Mutating a minibinder against Anopheles AGAP007411-PA

The target is Anopheles AGAP007411-PA, or possibly one domain of it: MMKPQTLFLLLLLTALQLAAQDTTFGLFRQKEYYFSSSFKLNWYKAVEYCRSRGMFLLSVRNAEERAAVIEYLDSTGYTKTHKGLIAWISANDLGEEGEFHWASTGERVNYQNWSETEPNDYKIDDCNGEDCAILEYWSEGGANYNYTFNDRFCGREYLFICETLPA

The starting binder has 79 residues: LLDYSRFDLDTREGRDAAISAAIERLAALARGDDEFKRREEAELQRLLAGVPDDEFEDALYFFFRYRAARLRRRRRRRR

The predicted pose of the binder on its target:
């Protein structure tokens, strides 16, 4: 028969192990999303709107976050009634041209999820001020425009997506 | 990409002008003839079917991007 102090130590060890397991996953804070399916803002106002609601303009830092936001967007039913979706995300190169960062987390955009660039012999938009990023979807784009990133003028008005958590 | 803000997209005339501008731009990139223009306009009109007026500009944006990407694949095959 196990002594009471031995049982107590085993229970304490189990509790410590469960606590350590919880901290190693880093997934206790699941993101929640908001999609402005009925009104548009420019990028600056979208940033402010998300913050005023205690949220942040969306970041998509990896394939798992992309899958999560797609699942959320599908749950809204928006693409069942619309062929396309264009929404602001927090990626921008406003601080330094060509250096995209997530305004929401401060991290550099490293996840390669950009839409294919258009091929042409004269690149009209290559050196302009398209410093803010959208998430884009087009139902007839096949593998293209499948919740991929593109840069646009920050003053254009689009729908937008807020998230809880990140930093 | 084309700047559609110069067209009054609330009018049929403005939307028709925006369509024509997009088709002319694609034809310039492809060095396309009148038959190319007719095919691309027919495809654009198909994609615009059932698109609400407030989504017209987005549909035109995606159409141009989508068709221009196909031209990129052709150009790579010919290099």
């Amino acid at each position: 028969m196990m002594k009471p102090q031995t049982l107590f130590l085993l229970l304490l060890l189990t509790a410590l192990q469960l606590a350590a397991q919880d901290t190693t996953f880093g997934l206790f804070r699941q993101k929640e999303y908001y999609f402005s399916s009925s009104f548009k803002l420019n990028w600056y106002k979208a940033v402010e709107y998300c913050r005023s609601r205690g949220m942040f303009l969306l970041s998509v830092r990896n394939a798992e976050e992309r899958a999560a936001v797609i699942e959320y967007l599908d749950s809204t039913g928006y693409t069942k009634t619309h062929k396309g979706l264009i929404a602001w995300i927090s990626a921008n190169d406003l601080g330094e041209e060509g250096e995209f960062h997530w305004a929401s987390t401060g991290e550099r955009v490293n996840y390669q999820n950009w839409s294919e660039t258009e091929p042409n012999d004269y690149k009209i938009d290559d050196c302009n001020g398209e410093d803010c990023a959208i998430l884009e979807y087009w139902s007839e784009g096949g593998a293209n425009y499948n919740y991929t990133f593109n840069d646009r003028f920050c003053g254009r008005e689009y729908l937008f997506i807020c998230e809880t958590l990140p930093a | 990409l084309l700047d559609y803000s110069r067209f009054d997209l609330d009018t049929r005339e403005g939307r028709d002008a925006a369509i024509s501008a997009a088709i002319e731009r694609l034809a310039a990139l492809a060095r396309g003839d009148d038959e190319f223009k007719r095919r691309e306009e027919a495809e654009l009109q198909r994609l615009l079917a059932g698109v609400p007026d407030d989504e017209f500009e987005d549909a035109l944006y995606f159409f141009f991007r989508y068709r221009a990407a196909r031209l990129r694949r052709r150009r790579r095959r010919r290099r």

The site combines target strand residues, including G84, I86, E136 and W138, with loops bearing H82, K83, Y145 and R156. The binder meets it mainly through its third helix, where Y61 and F62 lie against the strands and R65 forms a salt bridge with target E136.

All structures and binding outcomes here are computational predictions, and none has been measured. Each design mutates the parent sequence, meaning the best binder so far.

Against the parent sequence, F62R+Y66F is predicted to lose on affinity. In the parent, F62 rests on target I86, E136, Y137, W138 and Y145, and the backbone of Y66 hydrogen-bonds to target Y145. The variant has no reliable pose. A charge probably suits this largely hydrophobic patch poorly, though the two mutations cannot be separated.

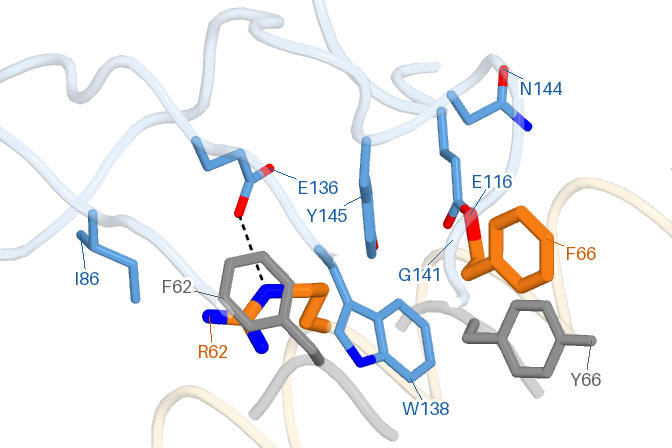
F62R+Y66F near target I86, E136, W138 and Y145, with old side chains gray, new ones orange and target residues blue. Each close-up shows one of several predicted models, with close polar atoms joined by dashes; a bond that most other predictions lack is treated as absent in the text.

The computed effect of R46H+F64K on binding is negative. Binder R46, in the second helix, forms a salt bridge with target E140, while F64, in the third, has no lasting target contact. The variant cannot be placed confidently, so its contacts offer no explanation.

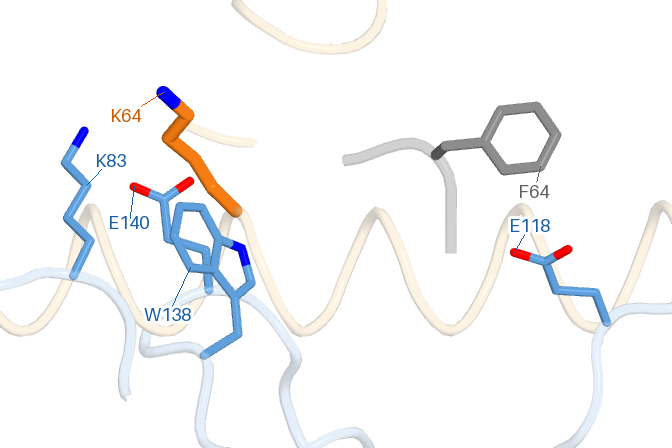
F64K, laid onto the parent's pose, with target K83, E118, W138 and E140.

With F62I+R72Y, the binder is expected to bind worse. It gives up the ring at 62 and a third-helix arginine that pairs with target E116 and lies against P119, and no dependable pose emerges. Isoleucine is nonpolar too, so position 62 may need aromatic shape, although R72Y could also be responsible.

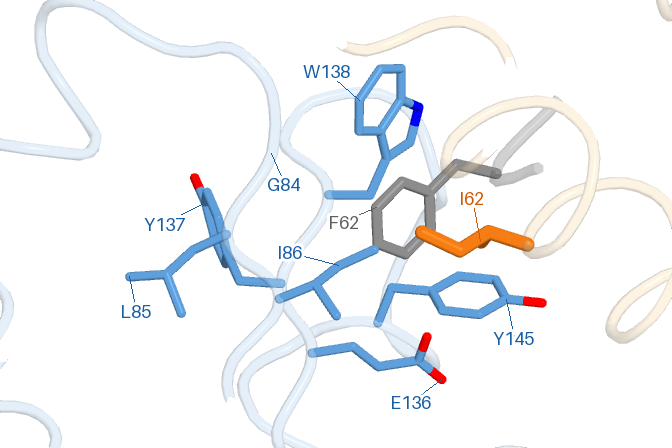
F62I among target I86, E136, W138 and Y145.

The L1M+R46E variant ties with the parent on predicted affinity. The binder's N-terminus trades a backbone hydrogen bond to target D125 for glancing contacts, and position 46 loses its bridge to target E140. That bridge seems dispensable, which casts suspicion on F64K in the earlier pair.

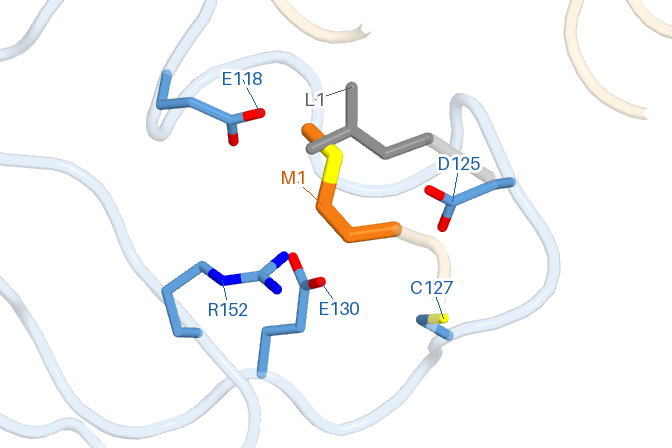
L1M near target D125, E130 and R152.

Computed against the parent, L29T+A59Y is flat for binding. Position 29, in the first helix, lets go of target Y122, while Y59, in the third, gains packing on target K83. Binder R46 also loses its salt bridge. These changes may cancel, or each may matter little.

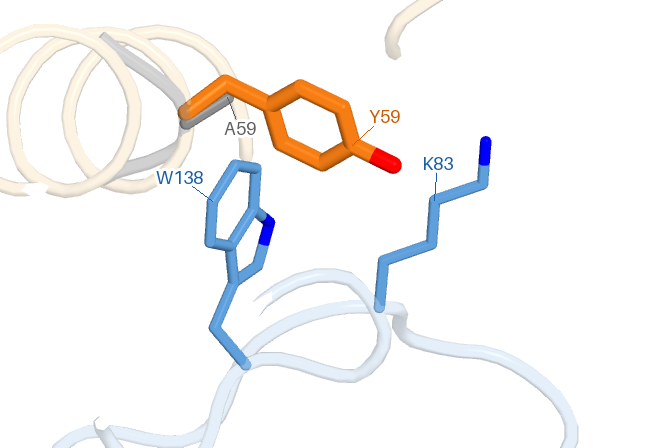
A59Y beside target K83 and W138.

As for R46L+R72A, the binder is predicted to bind about as well as before. The salt bridges to target E140 and E116 disappear, while A72 still touches target P119. Such pairs may add little because water competes for their charges.

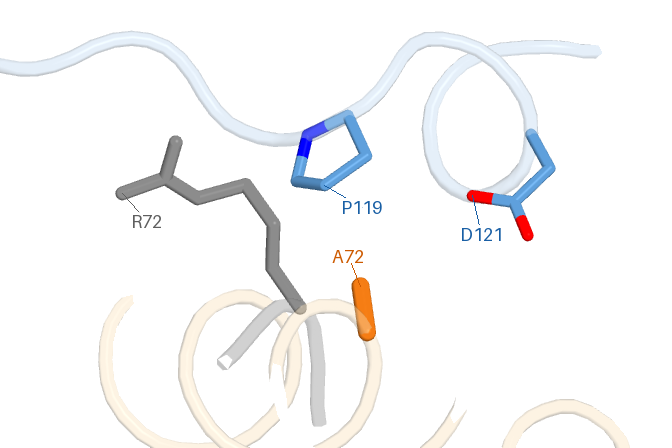
R72A near target P119 and D121, with the old binder laid onto the new pose.

Against the parent, F62K+R65F loses on modelled affinity. It puts a charge where F62 meets the hydrophobic patch and removes the arginine that pairs with target E136 and rests on Y145. No trustworthy pose results, and either mismatch could account for the loss.

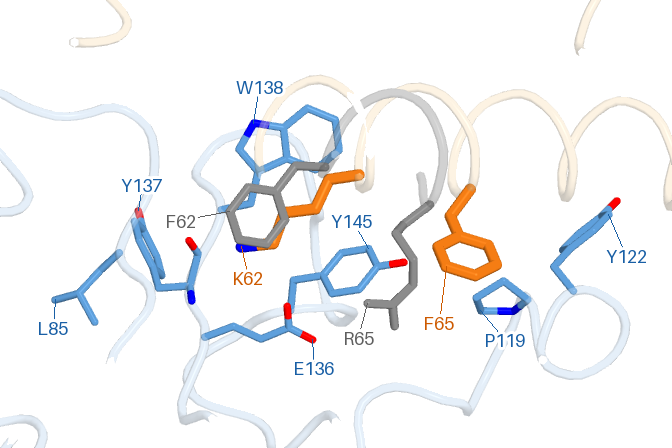
F62K+R65F near target E136, W138 and Y145.

The computed outcome of L1G+R46A is neutral. The bonds to target D125 and E140 go again, and binder D3 comes to rest on target R156. Neither lost bond appears essential.

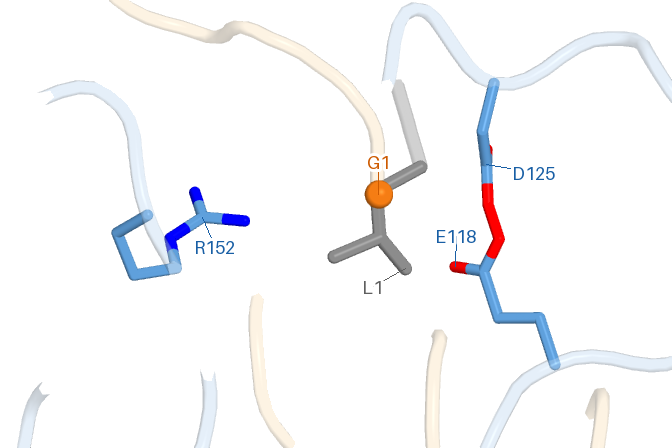
L1G near target E118, D125 and R152.

With L1K+R75H, predicted binding ends up about the same. Binder K1 only grazes target D125, D126 and F153, forming no salt bridge despite the nearby acids. Position 75, late in the third helix, holds no steady contact before or after. The starting binder is still the parent.

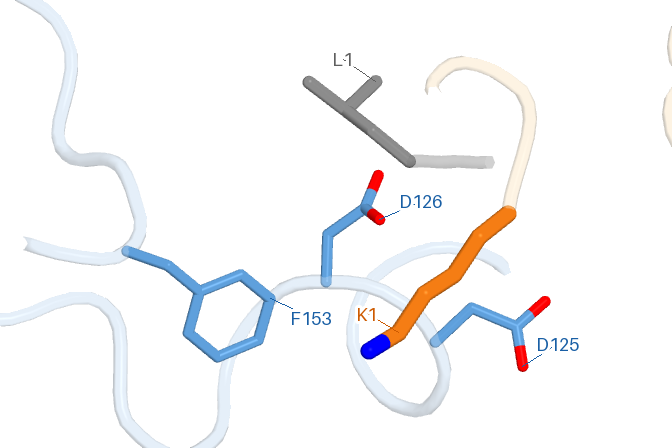
L1K near target D125, D126 and F153, with the old binder laid onto the new pose.

Against the parent, L1G+G50S wins on predicted affinity. Binder G1 brushes target D125, and S50, at the end of the second helix, newly brushes target K83. The pose shifts, bringing binder L47 against K83 and breaking the bridge from binder R46. Since L1G also appears in a tie, G50S is a plausible contributor, but it is never tested alone. Both mutations are carried forward.

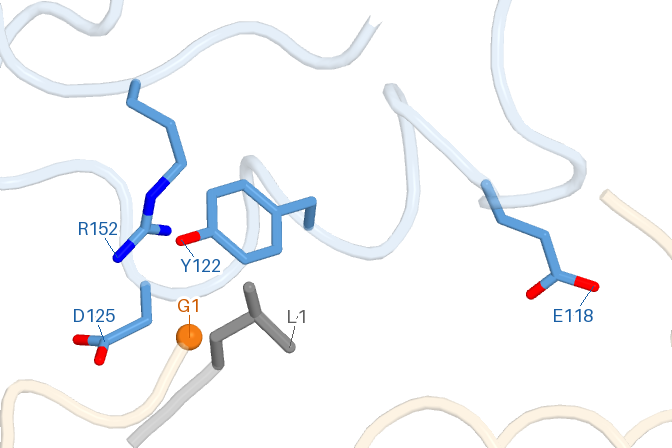
L1G with target E118, Y122, D125 and R152.

Computed against this new parent, Y4F+R74E leaves binding about level. Position 4, in the N-terminal loop, loses a faint contact with target R156. Position 74, in the third helix, engages the target with neither charge, so little changes at the interface.

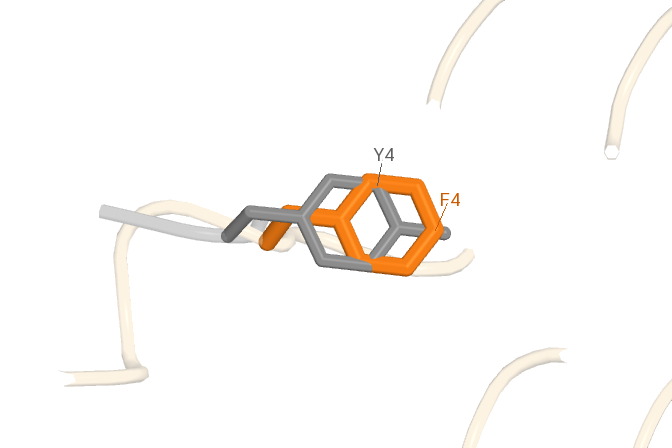
Y4F, with no target residue near enough to draw.

As for R31G+Y66V, the binder is predicted to bind better. Loop position 31 stays out of steady contact. In the parent, Y66 lies on target G141 and Y145; the smaller valine keeps only Y145, and binder D54 gains a hydrogen bond to target H82. Less bulk or a more flexible loop might let the helix settle, but the contacts cannot say which. Both mutations enter the parent sequence.

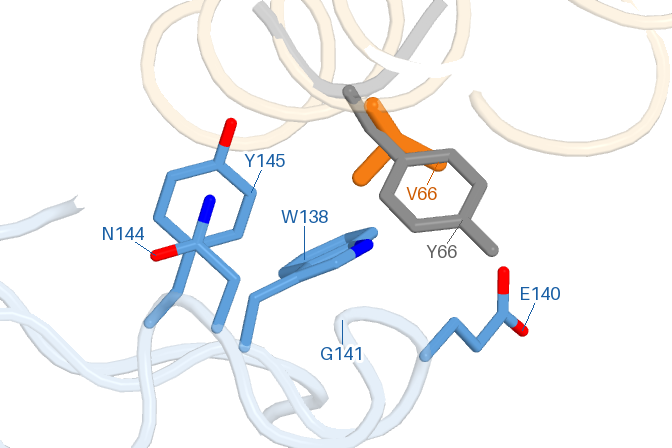
Y66V near target W138, G141 and Y145.

The G1Q+V66E variant ties with the parent on computed affinity. Binder Q1 skims target R156, and E66 hydrogen-bonds to target Y145 in place of valine's packing. Tyrosine offers both a ring and a polar group, which may explain the tolerance. Elsewhere, binder L2 and S50 gain hydrogen bonds, while E57 loses its salt bridge to target R156.

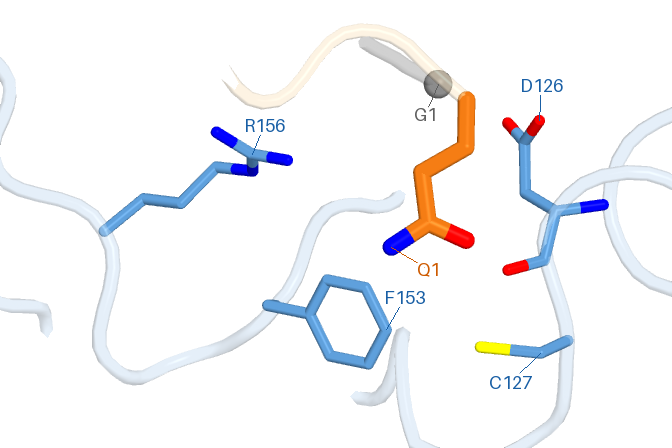
G1Q near target D126, F153 and R156, with the old binder laid onto the new pose.

The computed effect of V51W+E57N is strongly negative for binding. In the loop before the third helix, V51 touches target K83, and tryptophan extends that to G84 and W138. Binder L47 loses its hold on K83 and W138, suggesting that the large ring crowds it out. The links from binder position 57 to target R156 and from D54 to target H82 also vanish.

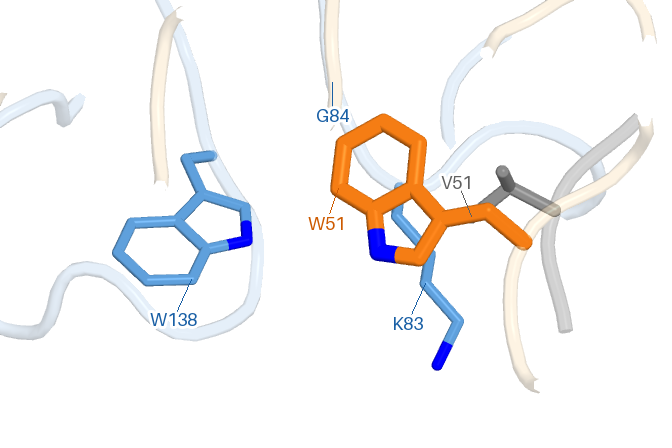
V51W beside target K83, G84 and W138.

With E57W+A68L, the binder is expected to bind far worse. Position 57 exchanges its salt bridge for light contacts with target R152, R156 and Y158, and L68, farther along the third helix, just reaches target Y122. The pose shifts, and binder D54 again parts from target H82. The added bulk may unseat the helix.

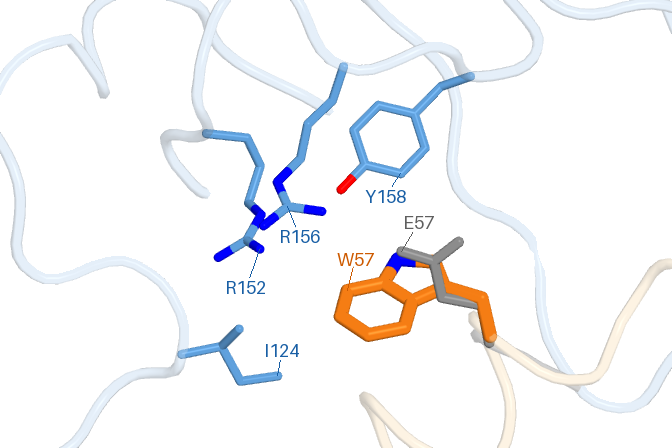
E57W near target R152, R156 and Y158.

Against the parent, L47F+D54N loses heavily on predicted affinity. Binder F47 keeps leucine's contact with target W138 but not K83, and N54 drops the hydrogen bond to target H82. Binder V51 and E55 also stop packing on K83. Either mutation might loosen the grip on this target loop.

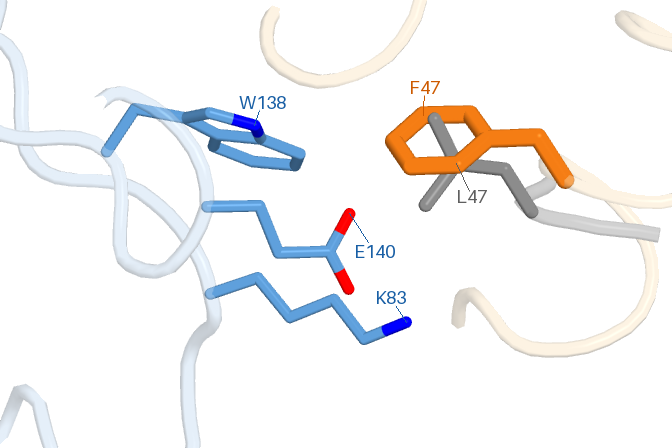
L47F beside target K83, W138 and E140.

Computed against the parent, E55N+D58V is positive for binding. Early in the third helix, N55 retains glutamate's packing on target H82 and its hydrogen bonds to the backbone of K83 and G84. Binder V58 covers target G84 as well as I86, plausibly a better setting for valine than for a charged aspartate. Binder S50 bonds to target K83 and P52 meets target T81, though E57 leaves target R156. Neither mutation can be credited alone, and both are kept.

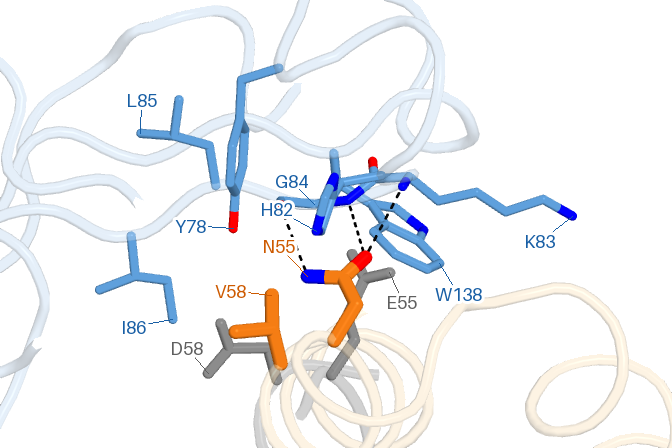
E55N+D58V near target H82, K83, G84 and I86.

The best design overall carries L1G+R31G+G50S+E55N+D58V+Y66V and is predicted to bind far better than the start, with a confidently modelled interface: GLDYSRFDLDTREGRDAAISAAIERLAALAGGDDEFKRREEAELQRLLASVPDDNFEVALYFFFRVRAARLRRRRRRRR

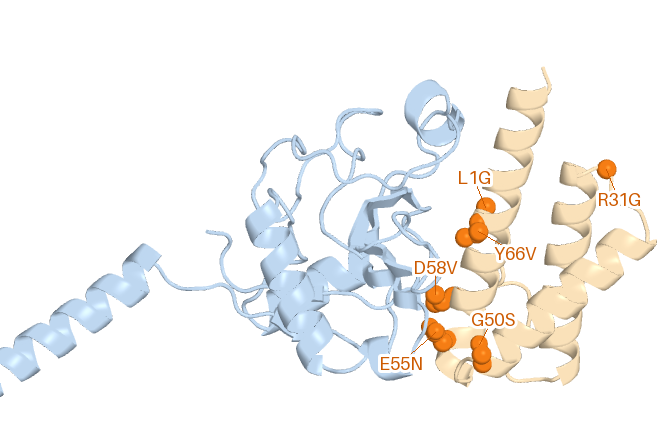
The final complex, with the target pale blue, the binder pale orange and side chains that differ from the start as orange spheres.

The predictions favor a helix that presents a mostly nonpolar face to target I86, W138 and Y145, with aromatic F62 flanked by compact V58, A59 and V66, although glutamate is tolerated at 66. Alongside, binder Y61 hydrogen-bonds to target E136 and N150, and R65 supplies the positive partner for E136.

They also favor a close fit around target T81 to G84, using binder V51 and P52 for packing and the short polar S50, D54 and N55 for hydrogen bonds, with L47 on nearby target W138. Every large predicted loss breaks the bond between binder D54 and target H82, though never in isolation. Acidic binder residues D3 and E57 meet target R156 and K40, whereas the original salt bridges from positions 46 and 72 look optional. The changes to avoid, each seen only as part of a pair, are replacing F62 or R65, putting a lysine at 64, removing the acid at 54 or 57, and adding bulk at 47, 51, 57 or 68.